# Editing a minibinder against DNA repair protein MmcB-related protein

The target was a bacterial protein, DNA repair protein MmcB-related protein.

Target sequence: MPESQTLPKSPPQSAAESETGQEMDGYRSAAVARGICRLFARNDIWCLTEMPLRNGRRADLMGIDPKGRIVIVEIKTARGDLMGDAKWPDYLDYCDRFYWGLPPELDRACLEDAGFKPECCGIIVADEYDAEIVRPAPSHPLAAARRKKEAERLARVAMRRIAVQADPQCAPWGNEAG

Starting binder sequence: MTMAELADQLQRASEADDYDAALATYEQVKALFPADPSLEDEFLRIQRAFFRYLKRHHERQRARQ

All structures here were computer models, and each effect on binding was predicted from them rather than measured.

1. L23Y+K55H had a negative predicted effect relative to the starting design. In binder helix 2, Leu23 had rested against target Pro104 and Glu105, whereas the bulkier tyrosine only grazed Glu105. In helix 3, Lys55 had touched target Glu132, but histidine hydrogen-bonded to target Arg108 instead. The binder shifted, gaining some packing elsewhere while losing the hydrogen bond from its Tyr19 to the target's Pro104 backbone and the salt bridge from its Lys30 to target Asp127. Those losses may have outweighed the gains, and the starting design remained the current lead.

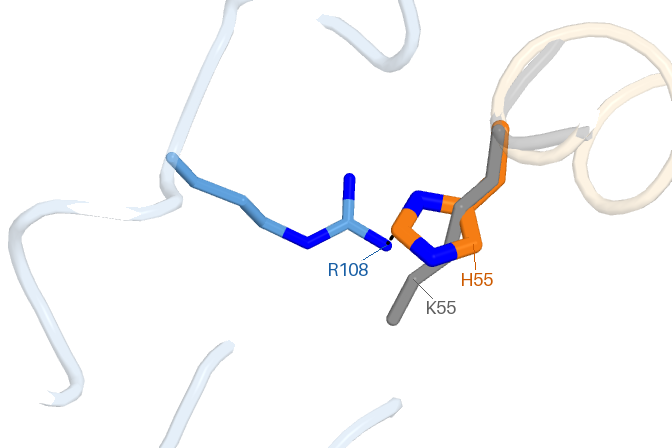
K55H near target Arg108, with the old binder overlaid on the new pose, the old side chain in gray, the new one in orange and the target in blue. Each close-up shows one of several predicted models, with close polar atoms joined by dashes; some don't hold up in repeat predictions, and the text doesn't count them.

2. Y53F+K55R was expected to help greatly. Binder position 53 made no lasting target contact as either tyrosine or phenylalanine. At position 55, lysine had simply lain against target Glu132, while arginine formed a salt bridge with it and also reached target Val134. Arginine's broad, charged end pairs well with a carboxylate, which offers a plausible explanation, although neither edit was tested alone. Both were carried into the current lead.

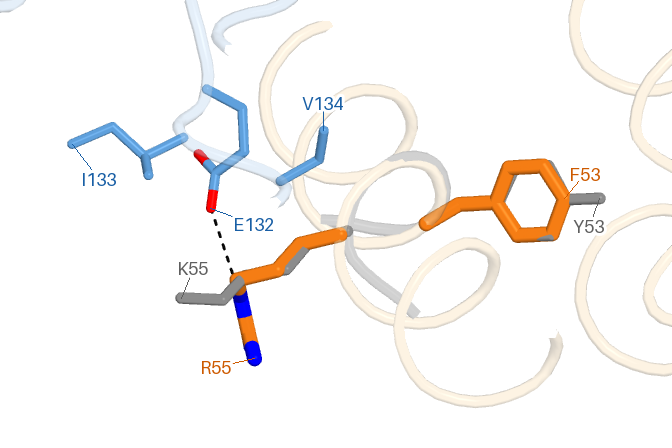
Y53F+K55R with target Glu132, Ile133 and Val134.

3. For F51K+L54S, the predicted effect was strongly negative. In binder helix 3, Phe51 had spread across target Asp127, Asp130, Ala131 and Glu132, and Leu54 had met target Val125. The variant could not be placed reliably, so its contacts were unknown. Lysine might seem suited to such acidic surroundings, but acidic residues also offer carbon and backbone surfaces for a ring to cover. Removing two hydrophobic side chains probably cost too much of the packing, and the edits were dropped.

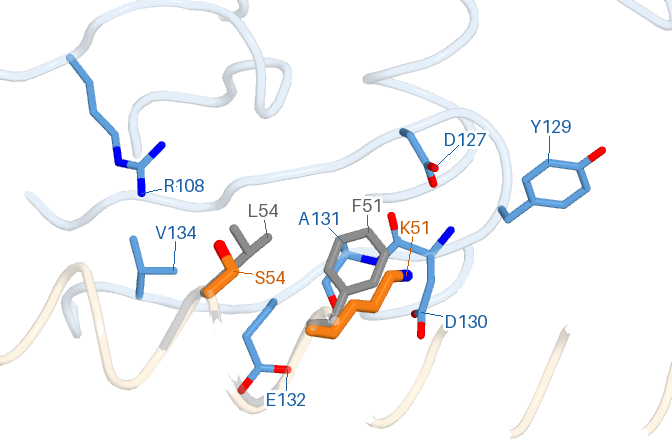
F51K+L54S overlaid on the earlier design's pose, with target Arg108, Asp127, Tyr129, Asp130, Ala131, Glu132 and Val134.

4. L23Y+F33W was expected to hurt badly. Binder Leu23 had contacted target Pro104 and Glu105, while binder Phe33 had leaned on Tyr129 in another target loop. Both replacements added bulk to helix 2 and may have crowded these loops, but the model gave no dependable arrangement in which to check this. The current lead stood.

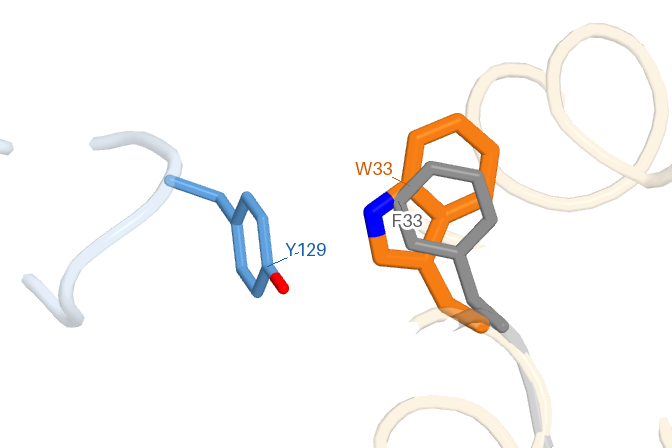
F33W beside target Tyr129, with the variant superimposed on the earlier design's pose.

5. Q47K had a strongly positive predicted effect. Glutamine at this helix 3 position had touched target Asp130. Lysine kept that contact, added a salt bridge to the same residue and lay against target Tyr129. It probably suited the site in two ways, with a positive tip for the aspartate and a hydrocarbon stem for the ring. As the only edit, it could take the credit, and it joined the current lead.

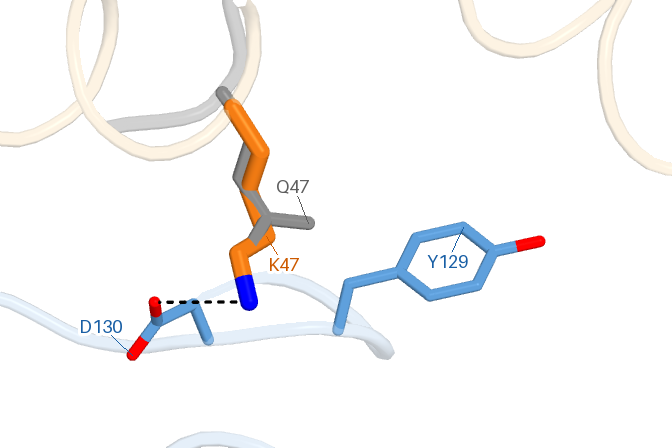
Q47K with target Tyr129 and Asp130.

6. P34E+R45P was expected to help. In binder helix 2, Pro34 had only brushed target Tyr129, whereas glutamate settled against it and made a hydrogen bond, despite the nearby negative charge of target Glu128. Binder Arg62 also gained contact with target Glu112. Position 45 had no steady partner before or after, and proline usually strains a helix, so the contacts did not explain its role. The pair was carried forward into the current lead.

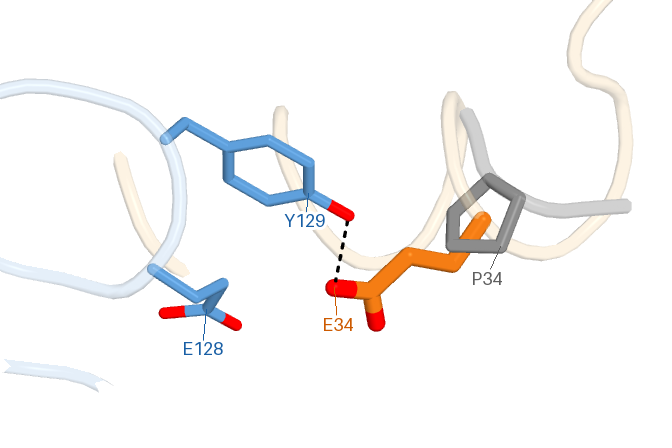
P34E with target Glu128 and Tyr129.

7. With Y19W+L54I, the predicted effect was negative. Binder Tyr19 had hydrogen-bonded to target Arg108 and the backbone of Pro104. Tryptophan still touched Pro104 but made neither bond, presumably for want of the hydroxyl. Binder Ile54 retained leucine's contact with target Val125 and added Pro104. Elsewhere, binder Leu23 lost target Pro104, and binder His58 and Arg62 lost their interactions with target Glu112. The added packing apparently could not replace these, and neither edit was kept.

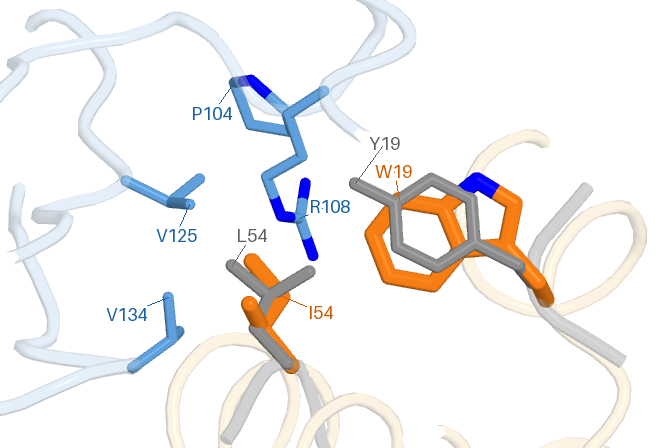
Y19W+L54I with target Pro104, Arg108, Val125 and Val134.

8. K47Q+F50M was expected to hurt substantially. Returning binder position 47 to glutamine traded the salt bridge with target Asp130 for a hydrogen bond and gave up target Tyr129. Binder Phe50 had covered target Pro104, but methionine found no consistent partner. Binder Leu54 picked up Pro104, while binder Tyr26 lost its packing against target Asp127. Variant 5 suggested that removing the lysine explained some of the decline, and losing the ring may have added to it. The current lead was retained.

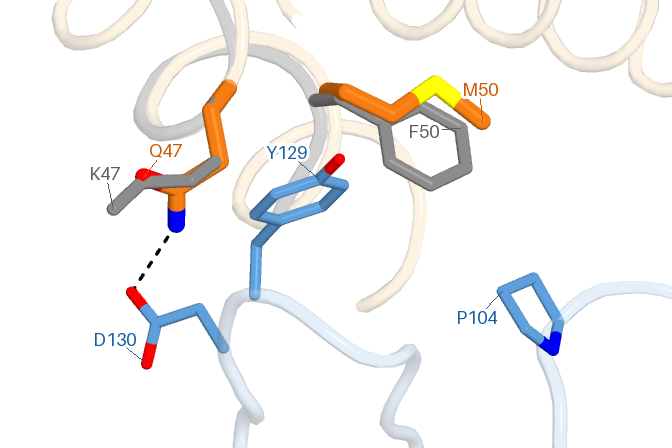
K47Q+F50M with target Pro104, Tyr129 and Asp130.

9. The predicted effect of E34L+R62A was roughly neutral. Binder position 34 lost its hydrogen bond and packing with target Tyr129, but also escaped the like charge of target Glu128. Shortening binder Arg62 removed its contact with target Glu112. Either these interactions mattered little or the changes offset one another. The current lead kept Glu34 and Arg62.

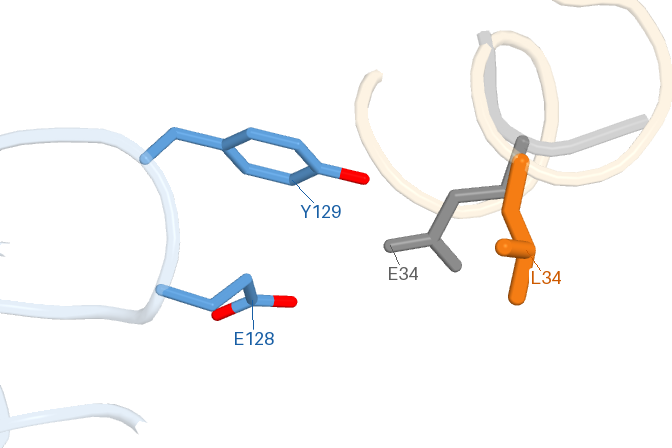
E34L with target Glu128 and Tyr129.

10. Y26F+F51L produced a large negative predicted effect. Binder Tyr26 had touched and hydrogen-bonded to target Asp127, and phenylalanine lacks the hydroxyl for that bond. Leucine kept binder position 51 hydrophobic but removed the flat ring that had lain over target Asp127 and Asp130 through Glu132. No trustworthy binding geometry emerged, so either loss, or both, could have been responsible. The variant was set aside.

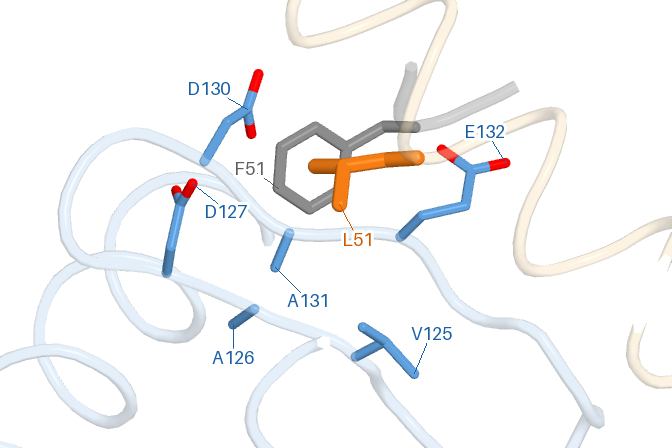
F51L overlaid on the earlier design's pose, with target Val125, Ala126, Asp127, Asp130, Ala131 and Glu132.

11. F51N+R55K was expected to hurt. Of the target patch beneath binder Phe51, the small, polar asparagine reached only Glu132. Binder Lys55 still touched that glutamate but lacked arginine's salt bridge, as in the starting design. Binder Lys47 also lost its bridge to target Asp130, and binder Tyr19 and Glu34 lost packing, suggesting a wider loosening of the modelled interface. Neither edit went forward.

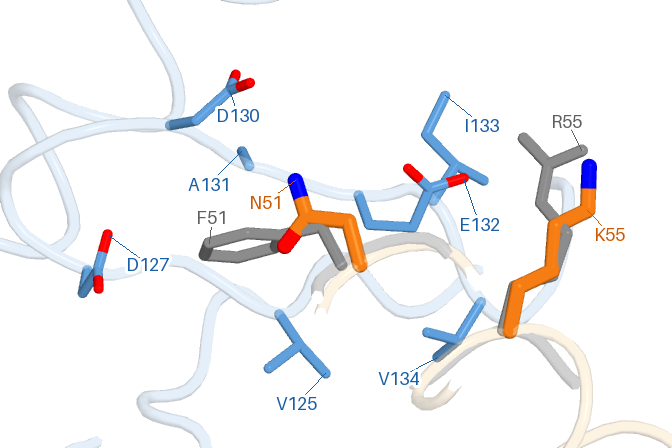
F51N+R55K with target Val125, Asp127 and Asp130 through Val134.

12. For E34L+F43L, the predicted effect was sharply negative. Binder Leu34 gave up glutamate's contacts with target Tyr129 and merely skimmed target Pro11. In helix 3, Leu43 still met Tyr129, as phenylalanine had, while binder Tyr19 lost its packing against target Pro104. Because E34L had been tolerated in variant 9, suspicion fell on F43L, perhaps through the loss of ring-to-ring packing. The contacts alone did not explain so large a drop. The current lead was unchanged.

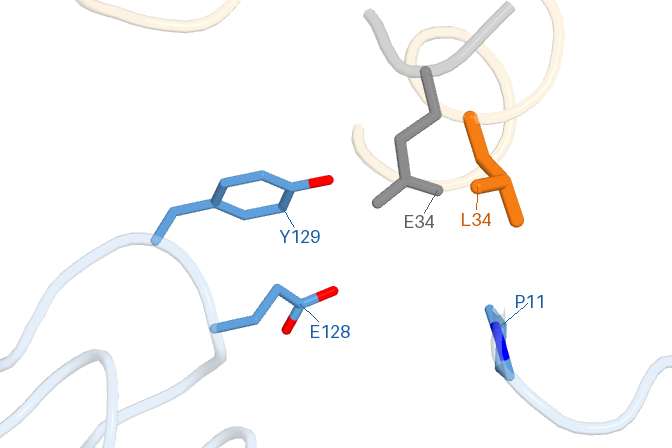
E34L with target Pro11, Glu128 and Tyr129.

13. L23T+F43M was expected to hurt severely. Threonine is shorter, more polar and less favorable in a helix than the binder leucine that had met target Pro104 and Glu105. Methionine replaced the binder's ring beside target Tyr129 with a flexible chain. Poorer packing at either loop was a reasonable guess, but the variant's position on the target was too uncertain to tell. Both edits were discarded.

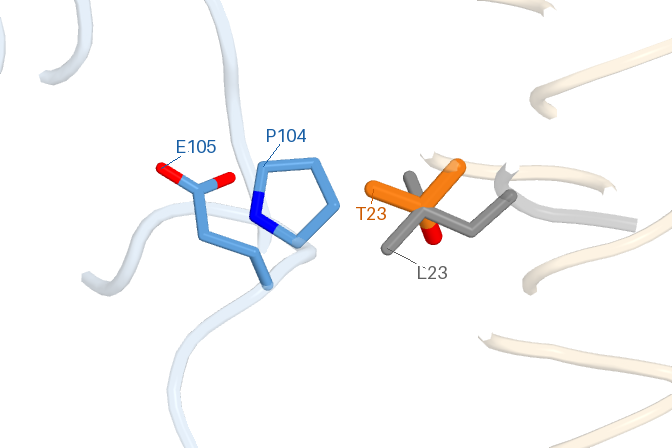
L23T superimposed on the earlier design's pose, with target Pro104 and Glu105.

14. F51T+H58W had a strongly negative predicted effect. Binder His58 had hydrogen-bonded to target Glu112 and touched Val134. Tryptophan spread over target Arg108, Glu112, Ile123, Val134 and Arg135, and hydrogen-bonded to the Val134 backbone. However, binder Thr51 retained only target Asp130, binder Tyr26 lost its hold on target Asp127, and binder Arg62 left target Glu112. The broader contact at position 58 may have been outweighed by the losses around position 51, though its own value remained unknown. The current lead stayed in place.

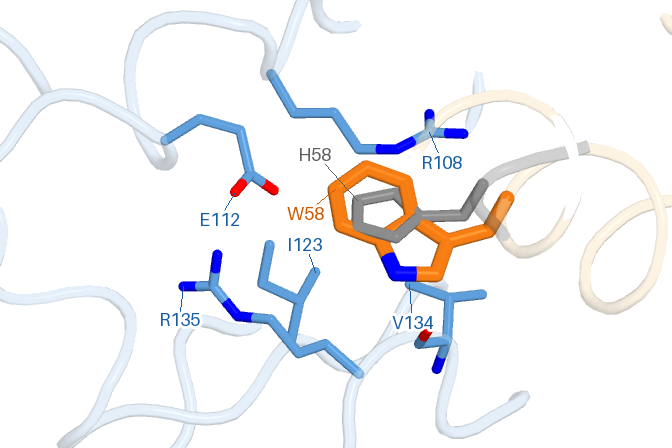
H58W with target Arg108, Glu112, Ile123, Val134 and Arg135.

15. F33Y was expected to make little difference. Both rings at this binder position rested against target Tyr129, and the added hydroxyl made no new interaction with the target, which probably explained the tie. The edit was not adopted.

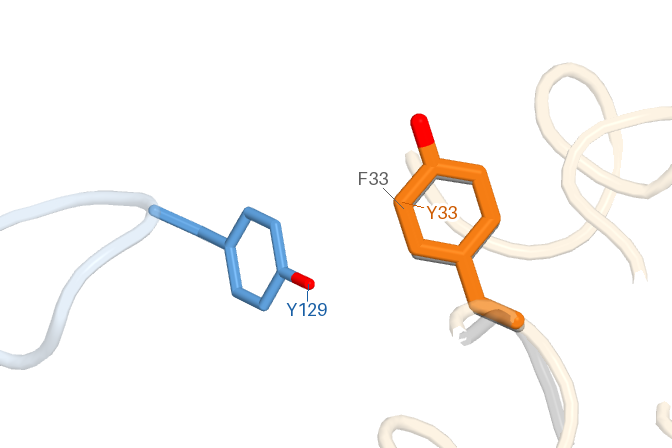
F33Y beside target Tyr129.

The best design overall was variant 6, which carried P34E+R45P+Q47K+Y53F+K55R. Relative to the start, the combined predicted effect was strongly positive, and the interface was modelled with confidence.

Final binder sequence: MTMAELADQLQRASEADDYDAALATYEQVKALFEADPSLEDEFLPIKRAFFRFLRRHHERQRARQ

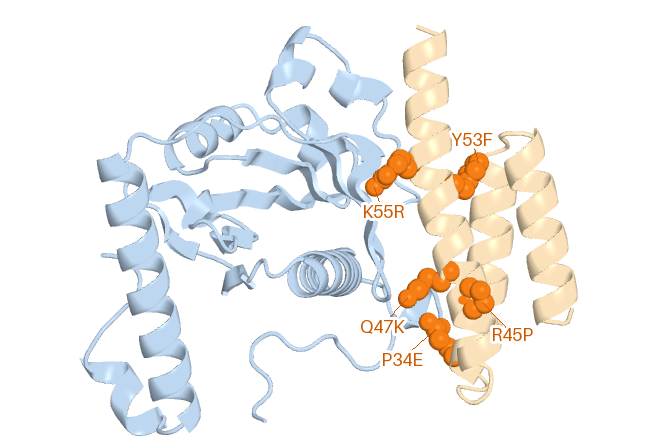
The whole final complex, with the target in pale blue, the binder in pale orange and the side chains that differ from the start as orange spheres.

The predictions favored long, positively charged binder side chains facing the target's acidic stretch: Lys47 at Asp130 and Arg55 at Glu132. Only the lysine's benefit was isolated. Binder Lys30 and Arg48 also formed salt bridges with this stretch in the final model, but were never edited.

The predictions also favored keeping binder Phe51 over that same stretch, Phe43 against target Tyr129, Leu23 and Phe50 against target Pro104, and Leu54 against target Val125. Binder Tyr19 and Tyr26 combined packing with hydrogen bonds, the first to target Pro104 and Arg108 and the second to target Asp127. These preferences were inferred from paired edits, most consistently for Phe51, since every variant that replaced it fared worse. Binder positions 34 and 62 appeared more tolerant, and position 33 accepted tyrosine.

On this evidence, the changes to avoid were replacing the packing rings with non-aromatic side chains, stripping hydroxyls from the hydrogen-bonding tyrosines, and making binder Leu23 bulkier or smaller and more polar. The predictions favored adding complementary charge around the existing hydrophobic contacts while leaving those contacts intact.